# Editing a nanobody against a DUF3630 protein

The target was a DUF3630 domain-containing protein from Vibrionaceae.

Target sequence: MLAENRLFTLPDESGLHADITVVPTGELKVTILEKNSSMQGDFNQLYFYSDGKRTELVCKDQLVPENIQWHVHLANDDARELAKLIEMAEEEYEILMRDL

Starting nanobody, numbered sequentially along the chain: QVQLQESGGGLVQPGGSLRLSCAASGFTFSSYYMSWVRQAPGEGREWVSYITNNGRYIYYADSVKGRFTIARDNVKNTLYLLMDSLKSDDTAVYYCARIKGSSMILPDLDDLDVWGQGTQVTVSS

A model of the two together, with the target as the first chain:
Amino acid sequence: MLAENRLFTLPDESGLHADITVVPTGELKVTILEKNSSMQGDFNQLYFYSDGKRTELVCKDQLVPENIQWHVHLANDDARELAKLIEMAEEEYEILMRDL
Amino acid sequence: QVQLQESGGGLVQPGGSLRLSCAASGFTFSSYYMSWVRQAPGEGREWVSYITNNGRYIYYADSVKGRFTIARDNVKNTLYLLMDSLKSDDTAVYYCARIKGSSMILPDLDDLDVWGQGTQVTVSS
């Protein structure tokens, strides 16, 4: 299982870049390069809310899910790709653990 | 028999709220992406929202974003649409529909293979 990395241009007016790593053991790492700002969350904390313009990636608090730890806006195509990478990592991990 | 049964529609004043439910039977609900579609009188069918099988990815049409919330309960085999801040433009028949396949690309209406009978929502003072 290998980590997947993507560099996305954020769709907001800023044009900032998010360096996103999908860690195959169940963690997402996000770095906003221009701000040198990093955030992370477990897959079970991550939710995608899409509309016709963009997708909000939300990391919810583990204990109080109505509280948001962080969020970032992504272009819709980038968010769909990221969501698929997370799904694939979860599926691959589940298959590996079942076969042990 | 594969079935979807909507409930919770009704007459409400502008600014009001409603909760729609969709009971699913005859298939493995937790394996399917699910959606809400609406049709106003004399209009075509319009996407409202959809949700992936595990609930991680949710789409809202721009016309309802921030006011409507889709949710699913895979234990009770039920899909929900919580509608807040209702407007007259929200008056329509609301359909629960099952999405054929598992693509996160916005499906077209032909990808909806099972439909409920619809529940009427009327927003009028």
């Amino acid at each position: 299982m290998l980590a997947e990395n993507r560099l996305f241009t954020l769709p907001d007016e800023s044009g900032l870049h998010a360096d996103i790593t999908v860690v195959p053991t169940g963690e997402l790492k996000v770095t906003i390069l221009e701000k040198n700002s990093s955030m992370q969350g477990d897959f079970n904390q991550l939710y995608f809310y899409s509309d016709g313009k963009r997708t909000e990636l939300v990391c919810k608090d583990q204990l109080v899910p109505e509280n948001i730890q962080w969020h970032v806006h992504l272009a819709n195509d980038d968010a769909r790709e990221l969501a698929k990478l997370i799904e694939m990592a979860e599926e691959e991990y589940e298959i590996l653990m079942r076969d042990l | 028999q594969v079935q979807l049964q909507e409930s919770g529609g009704g007459l409400v004043q502008p600014g009001g709220s409603l909760r729609l439910s969709c009971a699913a039977s005859g298939f493995t609900f937790s394996s399917y992406y699910m959606s809400w579609v609406r049709q106003a009188p004399g209009e075509g069918r319009e996407w409202v929202s959809y949700i992936t099988n595990n609930g991680r990815y949710i789409y809202y049409a721009d016309s309802v974003k921030g006011r409507f919330t889709i949710a699913r309960d895979n234990v009770k085999n039920t899909l929900y649409l919580l509608m807040d801040s209702l407007k007259s433009d929200d008056t329509a028949v609301y359909y629960c529909a099952r999405i054929k396949g598992s693509s996160m690309i916005l499906p077209d209406l032909d990808d909806l293979d099972v439909w409920g009978q619809g529940t009427q929502v009327t927003v009028s003072s």

All structures here were computed, so every effect on binding is a prediction rather than a measurement.

## Candidate 1

The edits were G55D, R56E and Y57Q, in the binder's CDR2 loop. G55 had grazed target Y47, and Y57 had contacted target F48, S50 and R80. R56 had hydrogen-bonded to the target backbone at F43, L46 and F48 and formed a salt bridge with E90.

This set was predicted to fall far short of the starting design, which remained the incumbent. No reliable pose emerged, but placing an acid near target E90 plausibly turned attraction into repulsion.

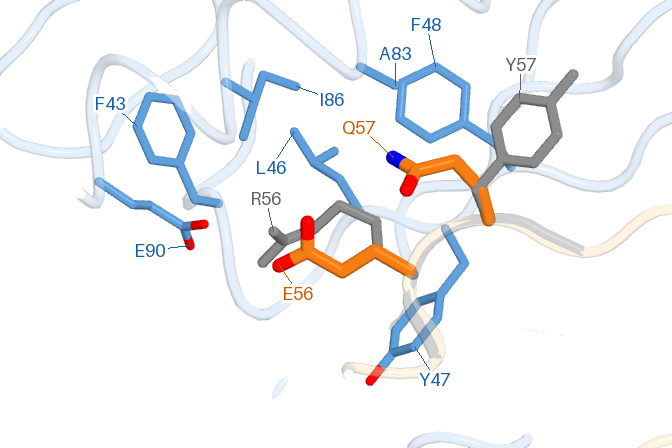
Y57Q and R56E overlaid on the earlier pose near target F48 and E90, with old side chains gray, new ones orange and target residues blue. Dashes in these pictures mark polar contacts in a single prediction; only those that persist from model to model count as bonds in the text.

## Candidate 2

S103D, I105F and L106N changed CDR3. Of the old residues, only I105 had reached the target, brushing R80.

The edits improved predicted binding and were carried forward. F105 rested against target R80, and N106 touched it lightly. An aromatic ring suits arginine's flat, charged end, although no edit was isolated here.

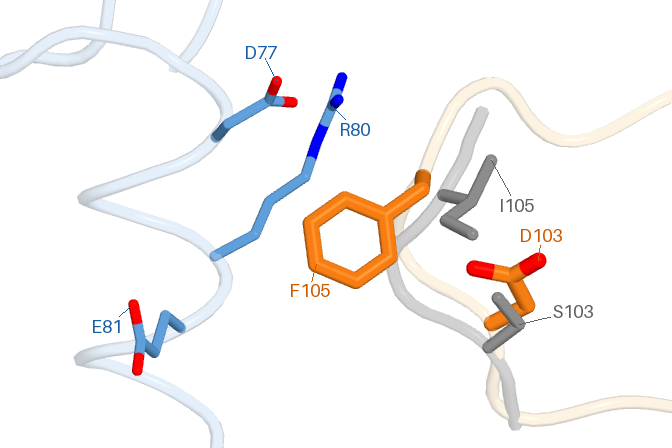
I105F and S103D beside target D77, R80 and E81.

## Candidate 3

In CDR2, N54K replaced a residue that had grazed target E90, and Y57V replaced a ring lying against target F48, S50 and R80.

The pair appeared roughly neutral for modelled binding, and the incumbent stayed. K54 formed salt bridges with target E90 and E94, while V57 retained only F48. Gains and losses may have cancelled.

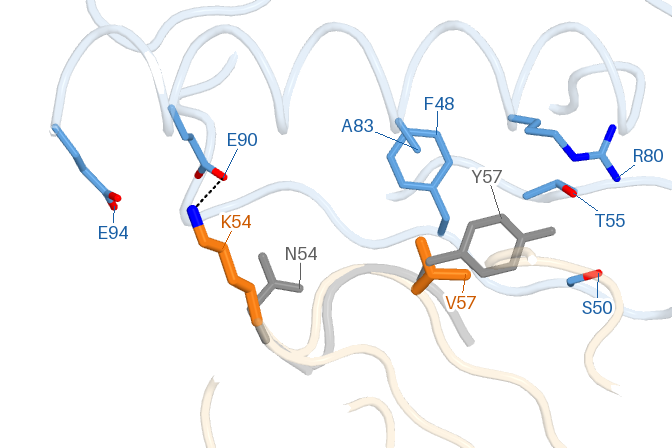
Y57V and N54K near target F48, E90 and E94.

## Candidate 4

Y57Q was paired with I58V. Y57 had contacted target F48, S50 and R80, while I58 had leaned on target Y49 and shared backbone hydrogen bonds with F48 and S50.

Following these edits, the binder was predicted to bind far more weakly and was dropped. Its placement was uncertain; polar glutamine may have covered target F48 poorly.

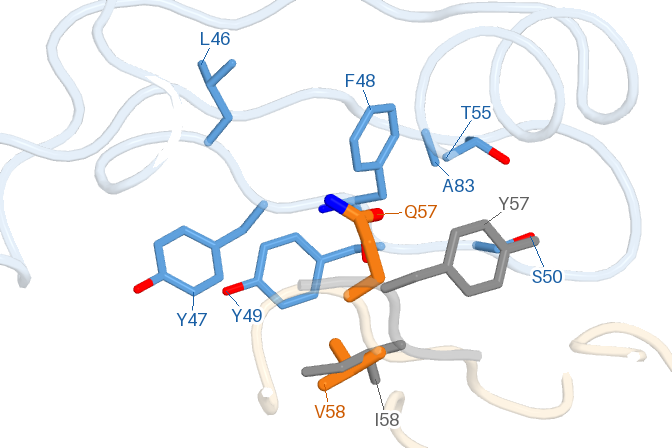
Y57Q and I58V overlaid on the earlier pose beside target F48, Y49 and S50.

## Candidate 5

I99A and M104P altered CDR3 residues that lacked lasting target contacts in the incumbent.

The computed complex was more stable, and both edits were kept. Neither new residue engaged the target, but binder R56 and Y57 exchanged some contacts and gained polar bonds to target E87. Proline may have helped indirectly by stiffening the loop.

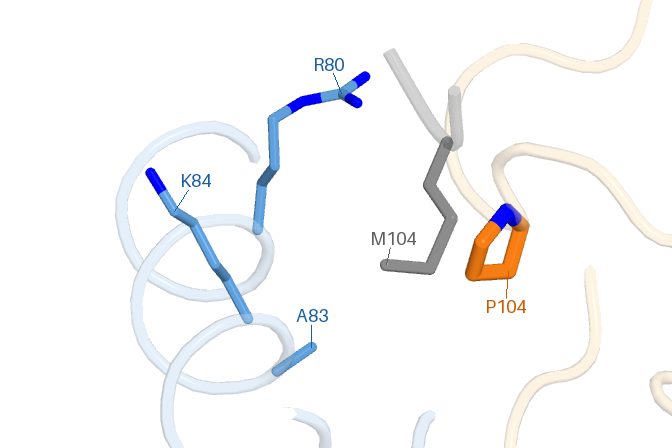
M104P near target R80, A83 and K84.

## Candidate 6

Y33D replaced a CDR1 tyrosine that had made no consistent target contact.

Binding was expected to fall, so the incumbent stood. D33 also stayed clear of the target, leaving the loss unexplained by contacts.

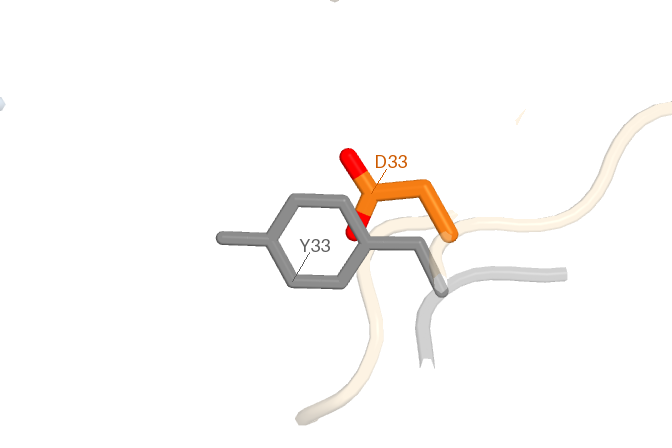
Y33D, with no target residue close enough to draw.

## Candidate 7

Y57I came with P107L and L109F in CDR3. Only Y57 had engaged the target, touching F48 and A83 and hydrogen-bonding to E87.

The set outperformed the incumbent in prediction and replaced it. I57 touched only target F48, L107 and F109 made no lasting contact, and binder Y60 gained contact with target Y49. A compact hydrophobic residue apparently sufficed at 57, though the credit could not be divided.

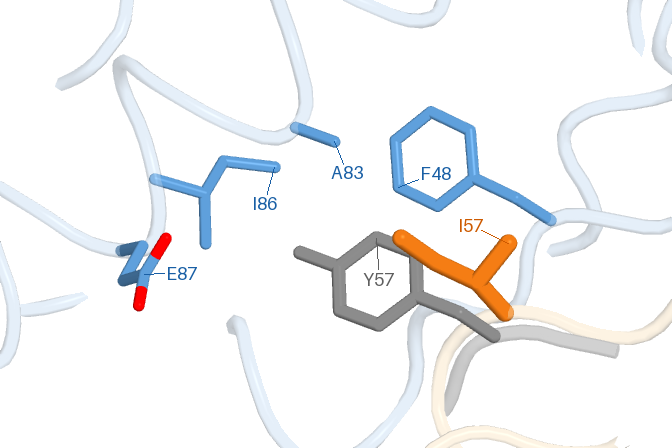
Y57I beside target F48, A83, I86 and E87.

## Candidate 8

R56L, I58N and Y59T changed CDR2. R56 and I58 had paired with the target strand at F48 and S50, R56 had also bridged to target E90, and Y59 had touched target D51.

The edits appeared to compromise modelled binding severely and were discarded. The pose shifted: L56 lay against target F43, I86 and E90, N58 kept only the backbone bond to F48, and T59 moved onto F48. Losing arginine's polar bonds and part of the strand pairing probably contributed.

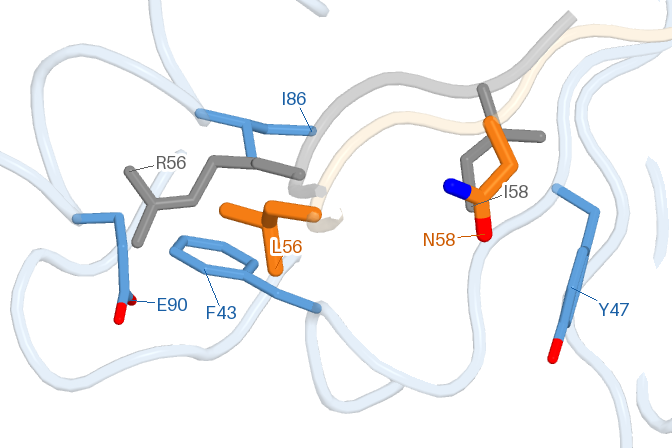
R56L and I58N near target F43, Y47, I86 and E90, with the old binder overlaid on the new pose.

## Candidate 9

F105L replaced the CDR3 ring nestled against target T55, A79 and R80.

This binder was predicted to bind much more weakly and was set aside. L105 touched target N76, A79 and R80 but missed T55, and binder K65 lost its salt bridge to target D51. Leucine probably lacked the ring's reach and flat face.

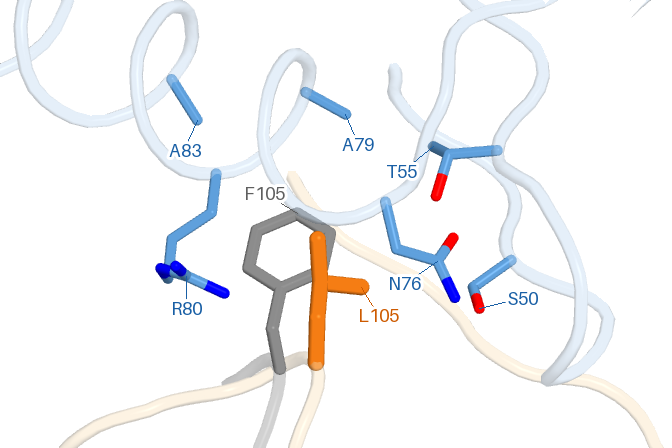
F105L among target T55, N76, A79 and R80.

## Candidate 10

Y59R changed the CDR2 tyrosine resting on target D51.

The modelled complex was less stable, so tyrosine stayed. R59 touched target S50 and D51 without forming a salt bridge, and binder Y60 lost its backbone bond to S50. Weaker strand pairing may explain the cost.

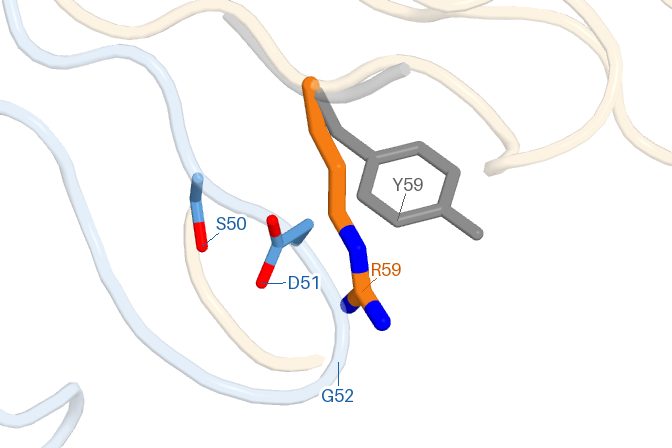
Y59R beside target S50, D51 and G52.

## Candidate 11

I58E, D103F and F105E spanned CDR2 and CDR3. I58 had paired with the target strand, D103 had by now formed a salt bridge with target R80, and F105 had contacted target T55, A79 and R80.

Binding was expected to fall sharply, and the incumbent remained. No dependable pose was found, but removing a salt bridge while putting charges at two hydrophobic contacts was probably costly.

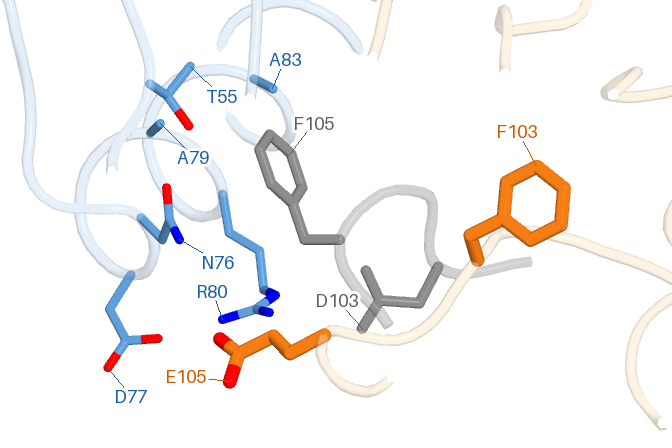
F105E and D103F overlaid on the earlier pose near target T55, A79 and R80.

## Candidate 12

F105I put a branched side chain where the ring had met target T55, A79 and R80.

It was predicted to underperform the incumbent by a wide margin and was dropped. I105 reached only target N76 and R80. As with leucine, hydrophobicity alone seemed insufficient.

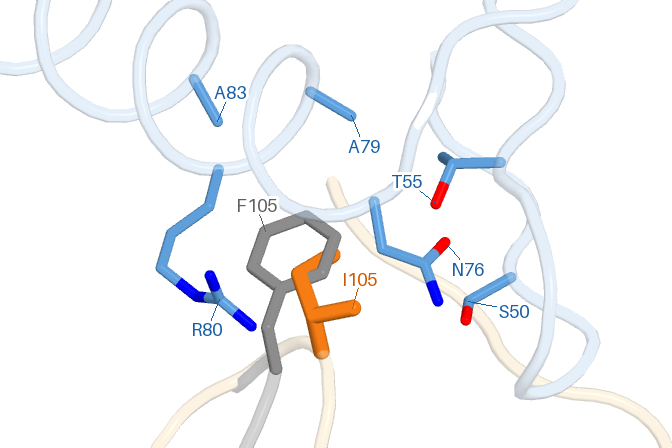
F105I among target T55, N76, A79 and R80.

## Candidate 13

Y33D was applied to the current incumbent, whose CDR1 tyrosine had no persistent target contact.

The edit improved predicted binding and was kept. D33 made no lasting contact either, so the interface offered no explanation. The same edit had hurt before Y57I, P107L and L109F arrived, suggesting that its effect depended on the surrounding sequence.

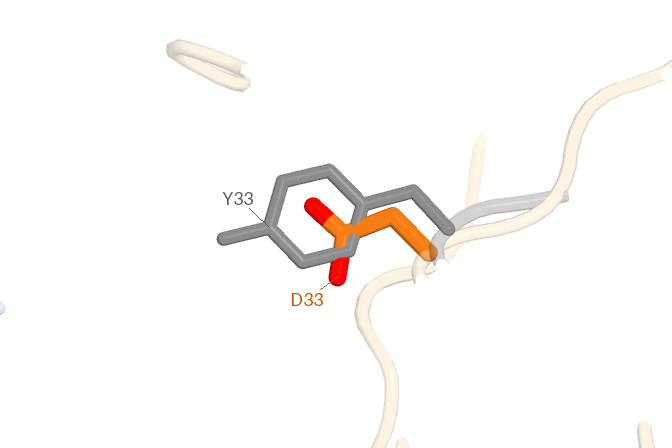
Y33D, with no target residue within drawing range.

## Candidate 14

I57V shortened the CDR2 side chain touching target F48.

The edit appeared about neutral for computed binding, and I57 stayed. V57 still met F48, so isoleucine's extra carbon seemed dispensable.

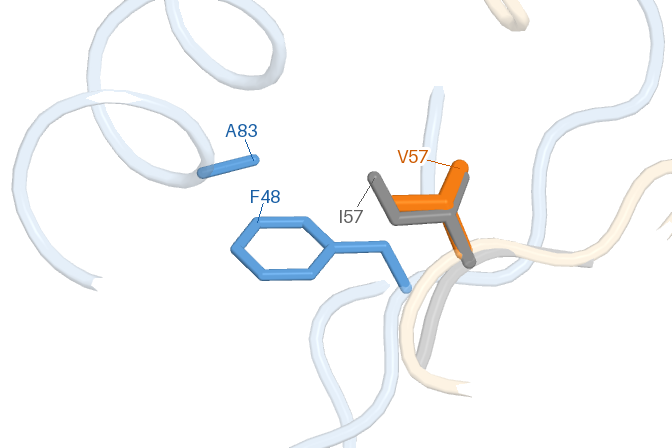
I57V beside target F48 and A83.

## Candidate 15

I57T accompanied G101S and D108S in CDR3. Only I57 had consistently touched the target, at F48.

The resulting binder was predicted to bind more weakly and was not kept. T57 still met F48, neither serine engaged the target, and binder D103 fitted less closely against target R80. Threonine's hydroxyl may have suited F48 poorly, though the serines could also have mattered.

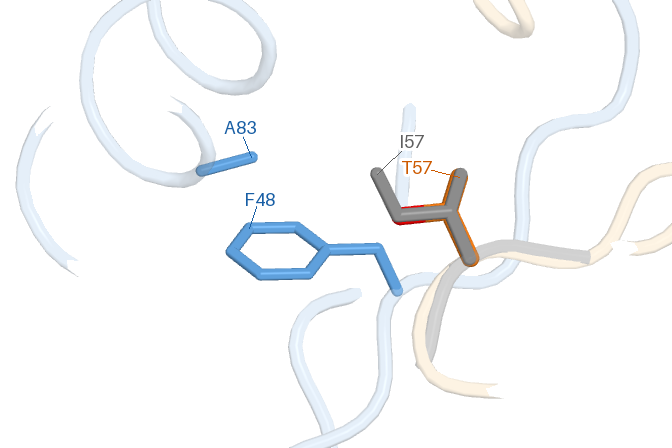
I57T beside target F48 and A83.

## Candidate 16

I57F came with A99V and F109L. I57 had rested on target F48, while the two CDR3 residues had lacked regular contacts.

The computed complex was far less stable, and the incumbent stood. F57 touched target F48 and A83, while binder F105 lost A83 and D103 loosened against R80. The new ring may have crowded CDR3, but its effect was not isolated.

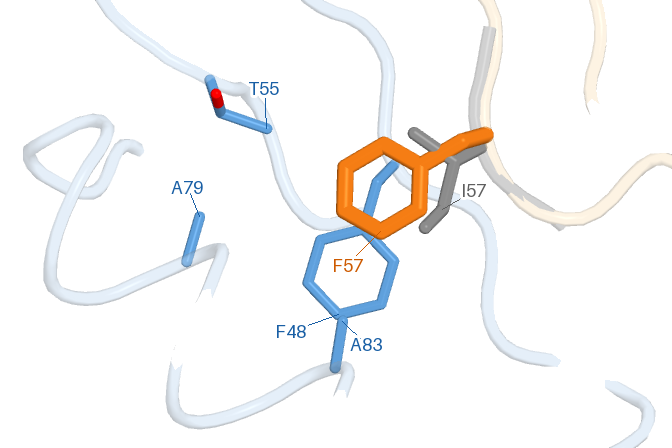
I57F near target F48, T55, A79 and A83.

## Candidate 17

N53K and I57F in CDR2 joined N106S in CDR3. N53 had no lasting contact, I57 had touched target F48, and N106 had skimmed target R80.

Binding was expected to drop steeply, and the edits were discarded. F57 met target F48 and S50, K53 stayed clear, and S106 still skimmed R80. Binder D103 again loosened against R80. The shared I57F was a plausible cause, although earlier designs had accommodated a tyrosine ring there.

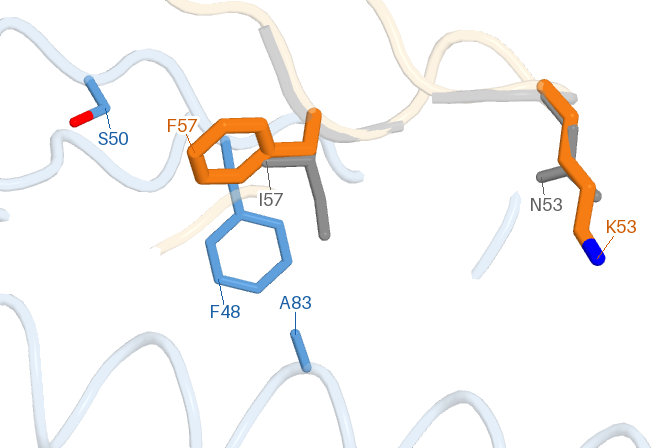
I57F and N53K with target F48, S50 and A83.

## Candidate 18

N106R changed the CDR3 residue brushing target R80.

It roughly matched the incumbent in predicted binding and was not adopted. R106 likewise only brushed R80, perhaps too lightly for their like charges to matter.

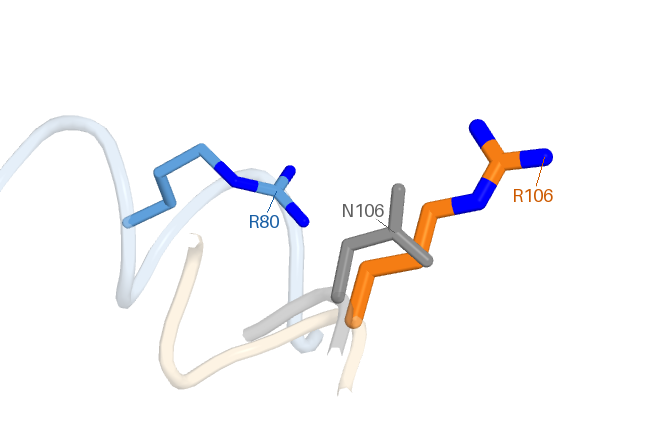
N106R near target R80.

## The final design

Candidate 13 was best overall, with far better predicted binding than the start and a confidently modelled interface. It carried Y33D, Y57I, I99A, S103D, M104P, I105F, L106N, P107L and L109F.

Final sequence: QVQLQESGGGLVQPGGSLRLSCAASGFTFSSYDMSWVRQAPGEGREWVSYITNNGRIIYYADSVKGRFTIARDNVKNTLYLLMDSLKSDDTAVYYCARAKGSDPFNLDFDDLDVWGQGTQVTVSS

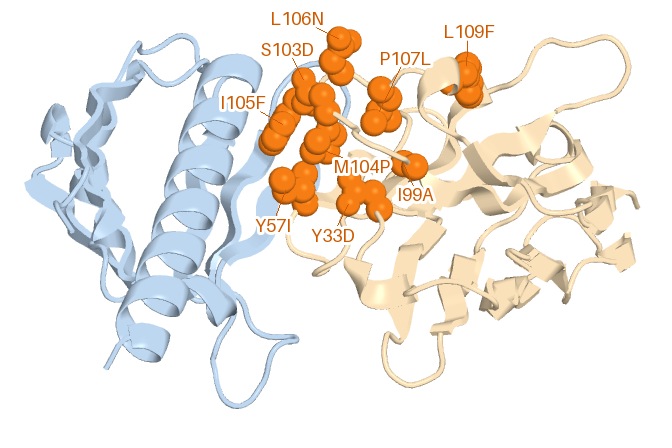
The final complex, with the target pale blue, the binder pale orange and side chains changed from the start as orange spheres.

## What this target wants

The predictions favored backbone pairing between binder R56, I58 and Y60 and the target strand at F48 and S50. Along that stretch, they favored arginine at 56 reaching target E90, isoleucine or valine at 57 against F48, isoleucine at 58 against Y49, and tyrosine over arginine at 59. Binder K65 added a salt bridge to target D51.

In CDR3, the clearest preference was for phenylalanine at 105, spanning target T55 and the helix around R80, with binder D103 supplying a complementary charge.

The predictions argued against leucine or isoleucine at 105. Less conclusively, because those edits came in groups, they also disfavored replacing R56, placing polar residues at 57 or 58, and introducing phenylalanine at 57.